# Editing a minibinder against a Lysobacter HPt domain-containing protein

The target is an HPt domain-containing protein from Lysobacter.

Target sequence: MLVQVQGERFATMRRLFPDERTLVRVLGAFGDATRDDLRALGQAQERHDLHTLTEIAHKLKSACAQVDDADAARVLDLLEDAASMGSSPPLLASLVDDVLVRVGRLADDVDAFIASHESRGR

Starting binder sequence: MSEEERRRERLRERFLKDAAAIVRVARADLEENPGLSEAEIRARIERYVEFYYRLPRDYLNEEDKRFLLSL

Structure prediction before any mutation:
């Protein structure tokens, strides 16, 4: 029985860069930027830097849009709003933890995609 | 300049940095492909820049778009 591979994860980026080697390189740069943002988000949370939390949450919504991740985008929207309003530290910590999990999974999915295609396309 | 304007400028710089990183990587890789003409490479980069320009953000301007296309 043939099972269709779930390759739709990065459909938008595939349309923009249909050349597989280029797509892999582009997703690498995207993943690097995303992981840098996650590190900065964690640091901002440790410092209780509400302005930086708001800025990074807003920017990560764009990353989620590039890869069609509506669930992560919704949590990031909640975090952006909570940080901009100066919500309580426990609420902010809970939202940051949720973002780290969801966006971390996104970054892991990018790494897995790259690894599977680099083994084929050397 | 107000705090709002400074925040918008910091966000603009972050968006532009990421877009530039992707454009640089894509262009360098496409230029190594002997099966692609310069026109084809430009078209692919332009599609990404137009897509990125249309993402839900309010901060990139036409000068930023020209900068990205010049990379």
């Amino acid at each position: 029985m043939l099972v269709q591979v779930q390759g739709e994860r990065f459909a938008t980026m595939r349309r923009l860069f249909p050349d597989e080697r280029t797509l892999v390189r582009v997703l690498g740069a995207f993943g690097d930027a995303t992981r840098d943002d996650l590190r900065a988000l964690g640091q901002a949370q440790e410092r209780h830097d509400l302005h930086t939390l708001t800025e990074i949450a807003h920017k990560l919504k764009s990353a989620c849009a590039q890869v069609d991740d509506a669930d992560a985008a919704r949590v990031l929207d909640l975090l952006e709003d909570a940080a901009s309003m100066g919500s309580s530290p426990p609420l902010l910590a809970s939202l940051v933890d949720d973002v780290l999990v969801r966006v971390g999974r996104l970054a892991d999915d990018v790494d897995a995609f790259i690894a599977s295609h680099e083994s084929r396309g050397r | 300049m107000s705090e709002e304007e400074r925040r918008r400028e910091r966000l603009r710089e972050r968006f532009l940095k990421d877009a530039a990183a992707i454009v640089r990587v894509a262009r360098a890789d496409l230029e190594e492909n002997p099966g692609l003409s310069e026109a084809e490479i430009r078209a692919r980069i332009e599609r990404y820049v137009e897509f990125y320009y249309r993402l839900p953000r309010d901060y990139l301007n036409e000068e930023d778009k020209r900068f990205l296309l010049s990379l």

All structures and binding effects here are computed predictions that only experiments could confirm.

## Trial 1

Problem: The starting design is our template. Val25, in its first helix, rests against the target's Arg25. What does Val25 to Asp do?

Solution: The variant is far less likely to bind, by the model, and has no reliable pose. Although Asp could pair with arginine, valine's nonpolar contact may matter more.

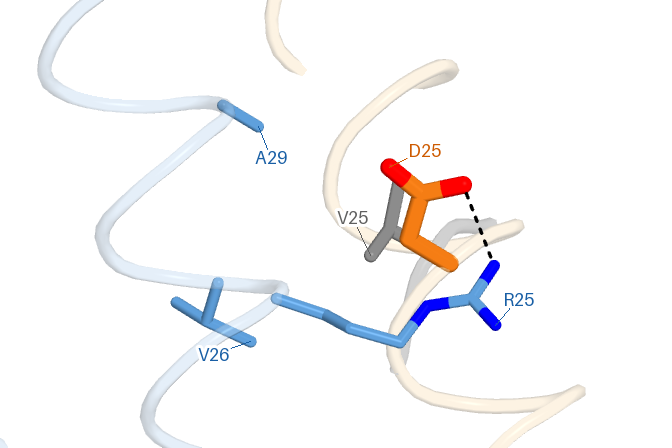
Val25 to Asp near target Arg25, Val26 and Ala29, with the old side chain gray, the new one orange and target residues blue. Dashes in these pictures mark polar contacts in a single prediction; the text goes by what most predictions agree on, which may be fewer bonds.

## Trial 2

Problem: Binder Ala26 in the first helix and Tyr48 in the second both contact target Phe17, while binder Arg47 grazes target Leu16. How do Ala26 to Gly, Arg47 to Lys and Tyr48 to Phe fare together?

Solution: The calculation strongly disfavors them, and the binder's placement becomes uncertain. Glycine may loosen the helix, or the tyrosine hydroxyl may be missed, but these effects cannot be separated.

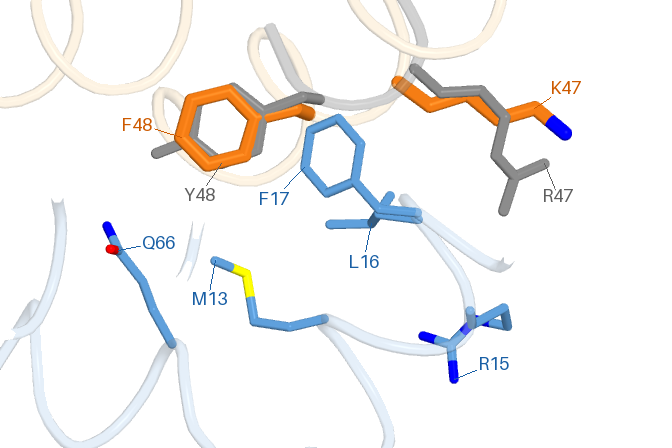
Tyr48 to Phe and Arg47 to Lys, with target Met13, Arg15, Leu16, Phe17 and Gln66.

## Trial 3

Problem: Asp29, in the binder's first helix, forms salt bridges with target Arg21 and Arg25 and hydrogen bonds with target Thr22. What follows from Asp29 to His?

Solution: The modelled interface deteriorates. His29 still touches Thr22 and Arg25, but without those polar bonds. Its ring may be too bulky to hydrogen-bond well here.

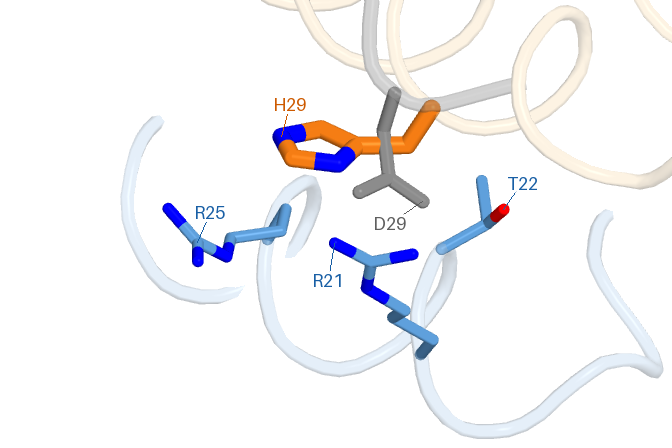
Asp29 to His beside target Arg21, Thr22 and Arg25.

## Trial 4

Problem: In the binder's first helix, Arg7 brushes target Glu55 and Phe15 lies against target Lys59. Its loop residue Leu55 meets target Gln66. What about Arg7 to Lys, Phe15 to Arg and Leu55 to Trp?

Solution: The combination is disfavored by the calculation. Lys7 contacts target His51, Trp55 contacts target Ala65, and Arg15 only skims target Ser62. Trading an aromatic ring for a positive charge near Lys59 is one possible cost.

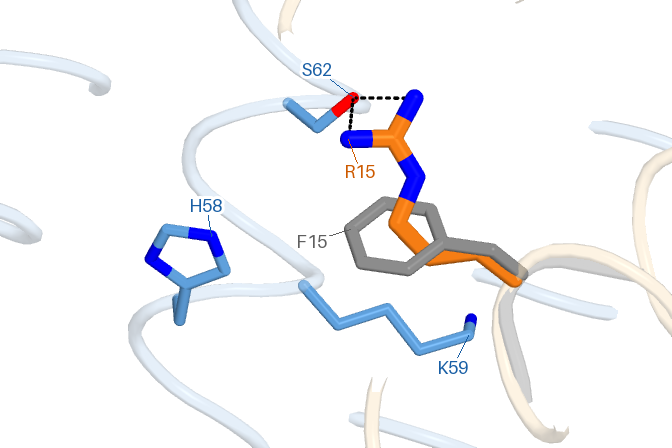
Phe15 to Arg, with target His58, Lys59 and Ser62.

## Trial 5

Problem: Binder Tyr48 sits against target Phe17. How does the interface respond to Tyr48 to Met?

Solution: The modelled interface deteriorates sharply, leaving no dependable arrangement. A flexible chain probably cannot replace the broad, rigid ring next to Phe17.

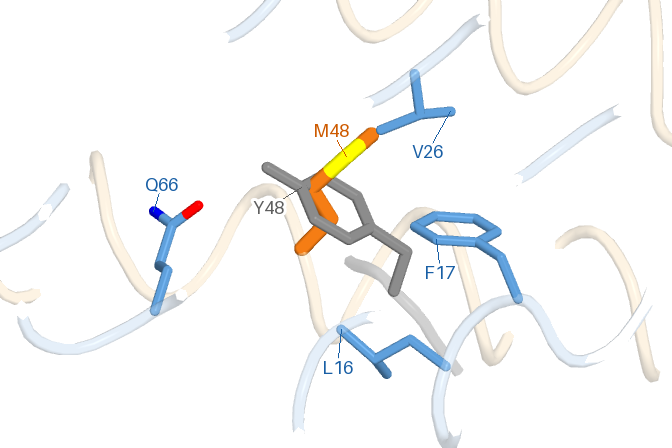
Tyr48 to Met among target Leu16, Phe17, Val26 and Gln66.

## Trial 6

Problem: Binder Ala26 offers just a methyl group to target Phe17. What happens with Ala26 to Leu?

Solution: The design is less likely to bind, by the model. Leu26 reaches target Val26 as well as Phe17, but binder Ile22, Leu30 and Arg44 lose their respective contacts with target Phe30, Thr22 and Asp19. The larger side chain may wedge the surfaces apart.

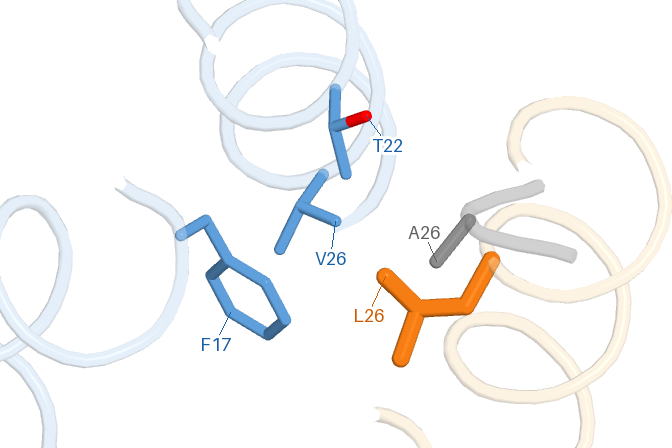
Ala26 to Leu near target Phe17, Thr22 and Val26.

## Trial 7

Problem: Asp18, in the binder's first helix, touches target Ala33, pairs with Lys59 and sits near the like-charged Asp37. Binder Val25 meets target Arg25, and Phe51, in the binder's second helix, covers target Thr12, Leu16 and Gln66. How do Asp18 to Phe, Val25 to Gly and Phe51 to Leu fare?

Solution: They are heavily disfavored by the calculation, which finds no trustworthy pose. A lost salt bridge, a looser helix and a smaller nonpolar surface could each contribute.

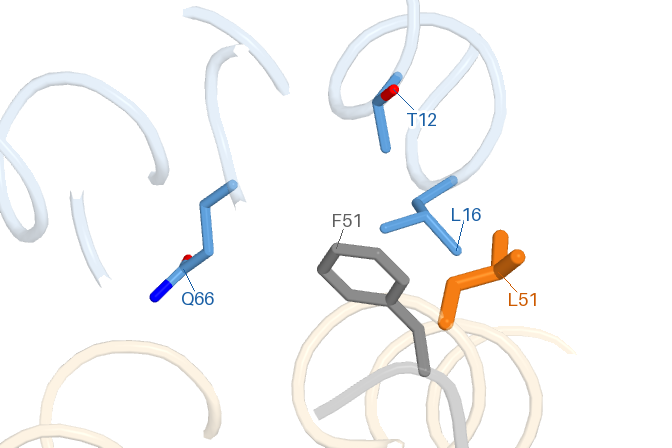
Phe51 to Leu, laid onto the template's pose, with target Thr12, Leu16 and Gln66.

## Trial 8

Problem: Consider binder Phe51 alone, against target Thr12, Leu16 and Gln66. What does Phe51 to Asp bring?

Solution: The modelled interface deteriorates. Asp51 hardly reaches Leu16, although binder Arg47 and Tyr48 now lean on that residue and binder Leu30 meets target Phe17. A short, charged group seems a poor cover for this partly nonpolar patch.

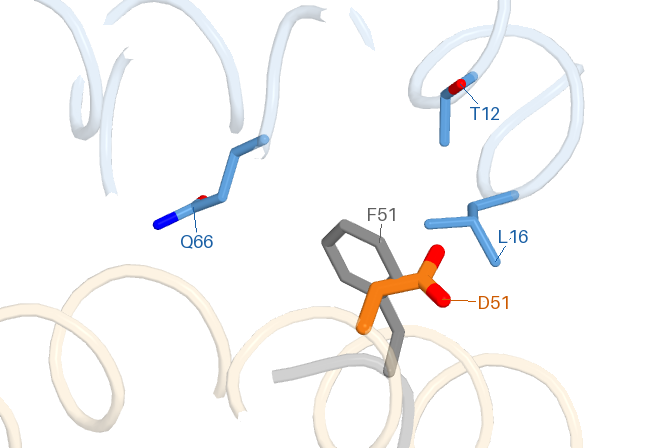
Phe51 to Asp facing target Thr12, Leu16 and Gln66.

## Trial 9

Problem: Binder Val25 contacts target Arg25, while binder Ala26 and Tyr48 share target Phe17. What is the effect of Val25 to Ala, Ala26 to Asn and Tyr48 to Phe?

Solution: By the model, binding becomes much less likely, and no clear pose emerges. Trimming valine, putting a polar amide by Phe17 or removing the hydroxyl might be responsible.

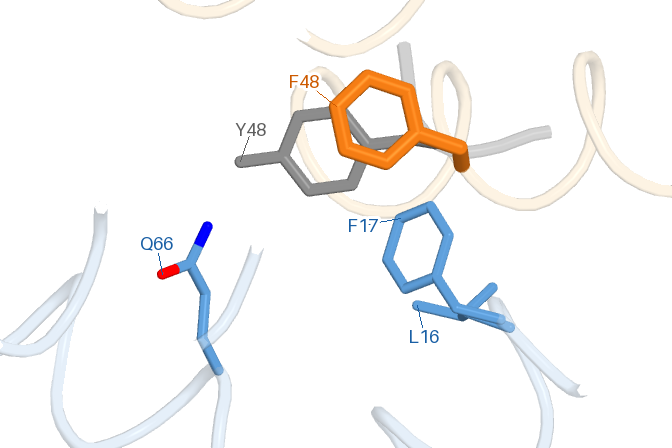
Tyr48 to Phe beside target Leu16, Phe17 and Gln66.

## Trial 10

Problem: Binder Arg7 makes only glancing contact with target Glu55. What does Arg7 to Lys do by itself?

Solution: It is strongly disfavored by the calculation. Lys7 gains a salt bridge with target Asp49, binder Ile22 shifts from target Val26 to Ala29, and binder Leu30 reaches target Phe17. Meanwhile, target Asp19 loses its bridge to binder Arg44 and lies near the like-charged binder Asp29. The binder may have shifted, but the contacts do not readily explain so large a loss.

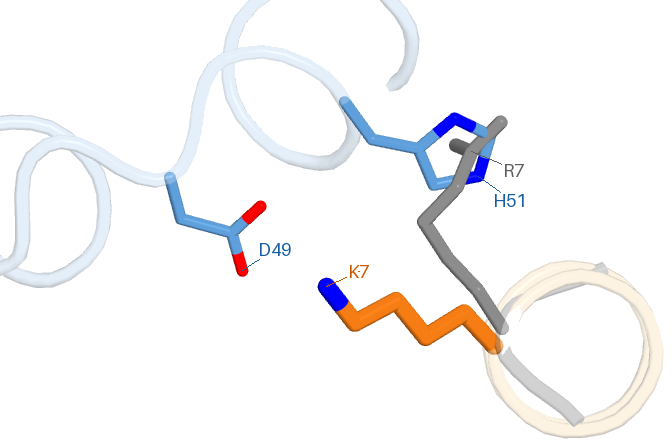
Arg7 to Lys near target Asp49 and His51, with the old binder laid onto the new pose.

## Trial 11

Problem: Return to binder Tyr48, the neighbor of target Phe17. How does Tyr48 to His compare with the template?

Solution: This variant is far less likely to bind, by the model, and cannot be placed with confidence. Histidine is aromatic but smaller and more polar. Together with methionine, it suggests that this site needs a large ring.

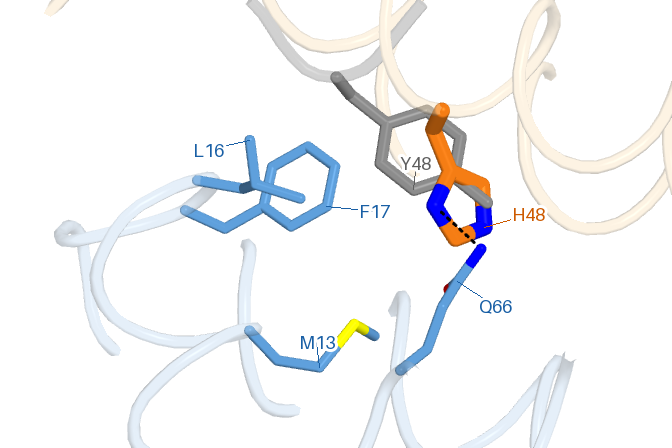
Tyr48 to His among target Met13, Leu16, Phe17 and Gln66.

## Trial 12

Problem: Binder Asp18 touches target Ala33 and lies near both an attracting Lys59 and a repelling Asp37 on the target. What comes of Asp18 to Pro?

Solution: The modelled interface deteriorates severely, with no settled pose. Proline cannot form the salt bridge and, lacking a backbone amide hydrogen, probably disrupts the helix.

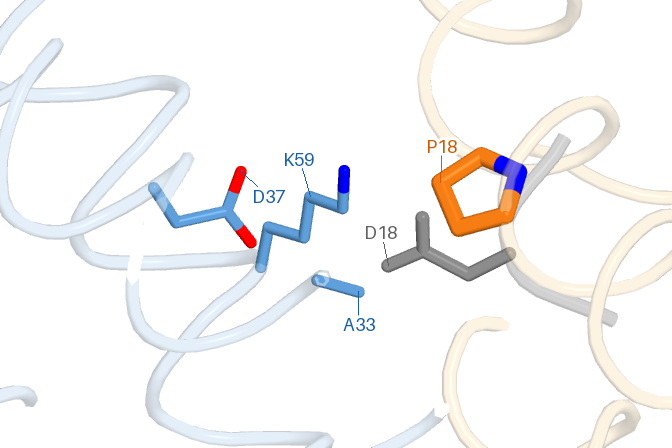
Asp18 to Pro, with target Ala33, Asp37 and Lys59.

## Trial 13

Problem: Arg47, in the binder's second helix, scarcely reaches the nonpolar target Leu16. What would you expect from Arg47 to Trp?

Solution: The calculation disfavors it by a wide margin and gives no reliable complex. The old contact is too faint to explain this, though the bulky indole might crowd its neighbors.

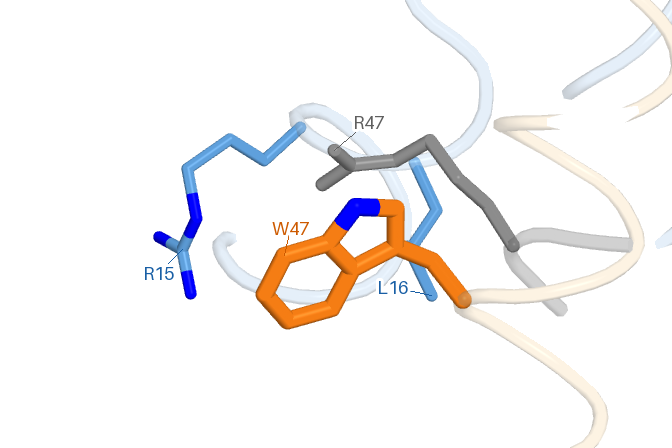
Arg47 to Trp near target Arg15 and Leu16.

## Trial 14

Problem: Glu32, late in the binder's first helix, forms a salt bridge with target Arg21. How does Glu32 to Tyr fare?

Solution: Binding is much less likely, by the model, and the docking is uncertain. Tyrosine can stack on arginine, but the negative charge appears to matter here.

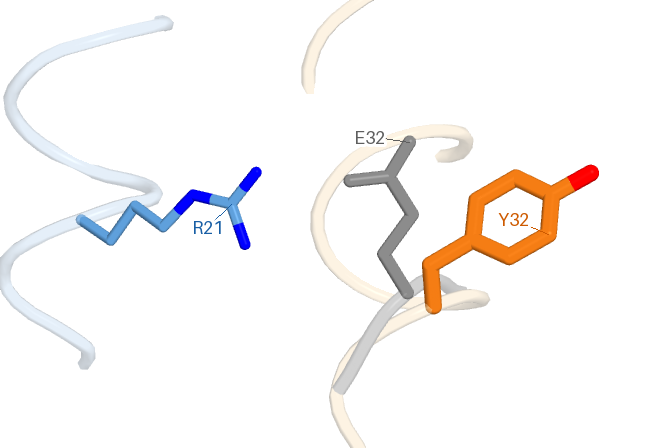
Glu32 to Tyr, laid onto the template's pose, beside target Arg21.

## Trial 15

Problem: Binder Asp29 bridges to target Arg21 and Arg25 and hydrogen-bonds to target Thr22. What does Asp29 to Ser do?

Solution: The modelled interface improves, and this design becomes the template. Ser29 lies against Thr22 and hydrogen-bonds to it and Arg25, while binder Glu32 gains a salt bridge with Arg25. Given the histidine result, small size and hydrogen bonding seem more important here than charge.

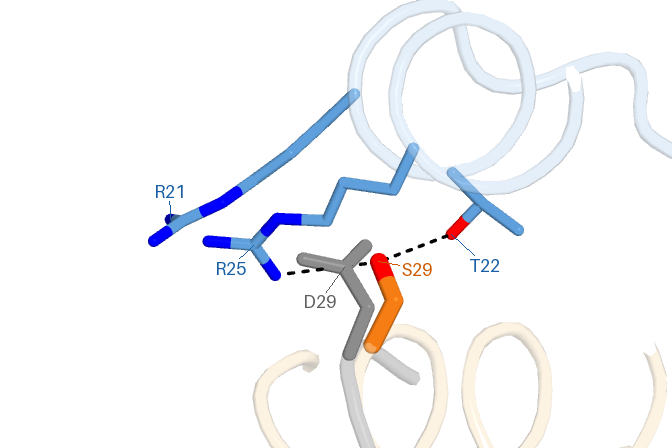
Asp29 to Ser, with target Arg21, Thr22 and Arg25.

## Trial 16

Problem: In the new template, Arg7 grazes target His51 and Glu55, Asp18 pairs with target Lys59 near target Asp37, and Ser29 bonds to target Thr22 and Arg25. What follows from Arg7 to Lys, Asp18 to Leu and Ser29 to Asp?

Solution: The set is strongly disfavored by the calculation. Lys7 rests on His51, Asp29 recovers its earlier contacts, and Leu18 loses Lys59, merely brushing target Ala33 and Gln66. All three may contribute, since the single edits favored Arg7 and Ser29, and leucine cannot form a salt bridge.

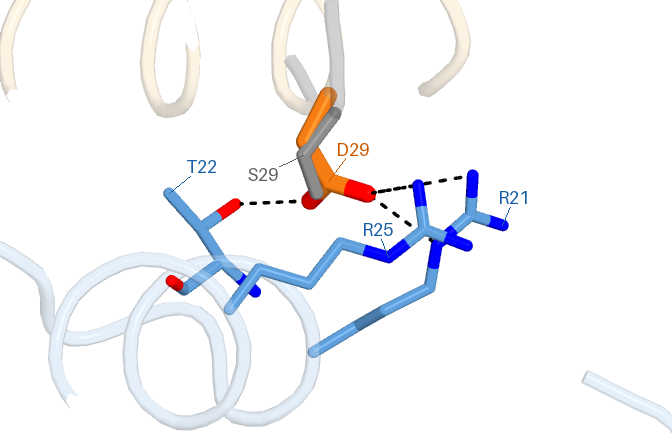
Ser29 to Asp beside target Arg21, Thr22 and Arg25.

## Trial 17

Problem: Along the binder's first helix, Leu11 contacts target Glu55 and His58, Asp18 pairs with target Lys59 near target Asp37, and Leu30 touches target Thr22. How do Leu11 to Ala, Asp18 to Glu and Leu30 to Ile fare?

Solution: The design is more likely to bind, by the model, and all three edits enter the template. Glu18 keeps the Lys59 bridge, meets target Ala33 and is no longer close to Asp37. Ile30 touches target Phe17 as well as Thr22, while Ala11 has no consistent contact. Binder Arg14 gains target Ile56, binder Pro56 gains a backbone hydrogen bond to target Ser62, and binder Tyr59 leaves target His58. Reduced repulsion and fuller packing on Phe17 are plausible reasons, though no edit is tested alone.

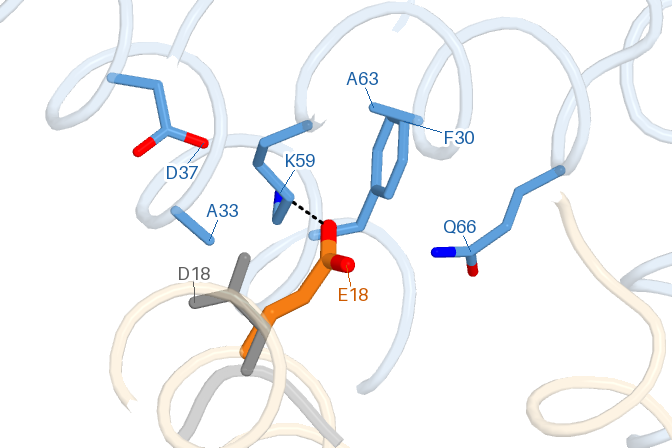
Asp18 to Glu among target residues including Ala33, Asp37 and Lys59.

## Trial 18

Problem: In the binder's first helix, Arg8 and Ala11 have no stable target partner, while Ile22 nestles against target Val26 and Phe30. What about Arg8 to Lys, Ala11 to Ile and Ile22 to Met?

Solution: The modelled interface deteriorates greatly, so the template stays. Lys8 still has no partner, Ile11 meets target Glu55, and Met22 adds target Ala29, but binder Glu18 loses target Ala33. The new side chains may disturb the fit, though the contacts alone do not account for such a drop.

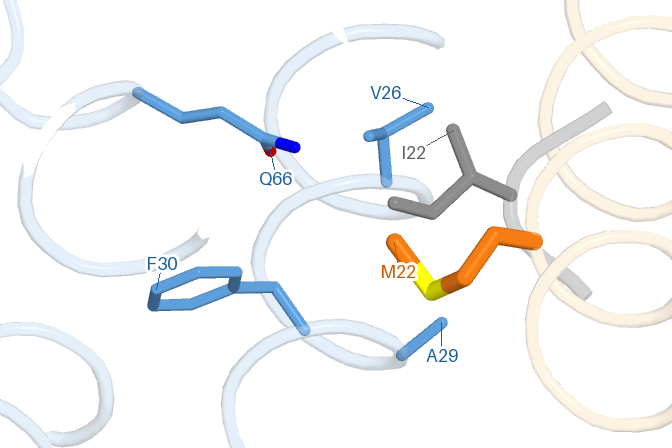
Ile22 to Met near target Val26, Ala29, Phe30 and Gln66.

## What the target wants

The best design comes from trial 17 and carries Leu11 to Ala, Asp18 to Glu, Asp29 to Ser and Leu30 to Ile. By the model, it is far more likely to bind than the starting design, and its interface is predicted with confidence.

Final binder sequence: MSEEERRRERARERFLKEAAAIVRVARASIEENPGLSEAEIRARIERYVEFYYRLPRDYLNEEDKRFLLSL

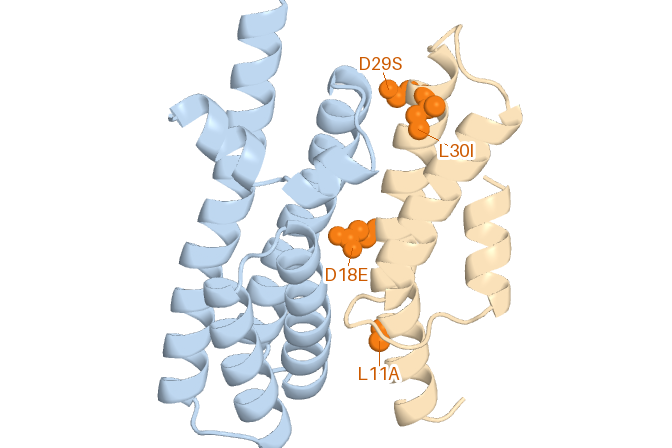
The final complex, with the target pale blue, the binder pale orange and side chains that differ from the start as orange spheres.

The predictions favor a closely fitted nonpolar center. Target Phe17 is met by the binder's small Ala26, branched Ile30 and aromatic Tyr48, which also touches target Met13 and hydrogen-bonds to target Gln66. Binder Phe51 covers target Thr12, Leu16 and Gln66, binder Ile22 lies on target Val26 and Phe30, and binder Val25 rests against target Arg25. Nearby, binder Phe15 contacts target His58, Lys59 and Ser62, and the binder's loop residues Leu55 and Pro56 meet target Ala65.

Around that center, the predictions favor matched polar groups: an acid at binder position 18 for target Lys59, another at 32 for target Arg21 and Arg25, and a small hydroxyl side chain at 29 for target Thr22 and Arg25. Binder Arg10, Arg14 and Lys17 pair with target Glu55, Asp37 and Asp36, respectively, though no trial edits them.

In the binder, the calculation argues against added bulk at 26 and 29, tryptophan at 47, aspartate at 25 or 51, methionine or histidine at 48, proline at 18, tyrosine at 32 and lysine at 7. It favors side chains that fit while preserving their neighbors' contacts, since a new contact often comes with losses elsewhere.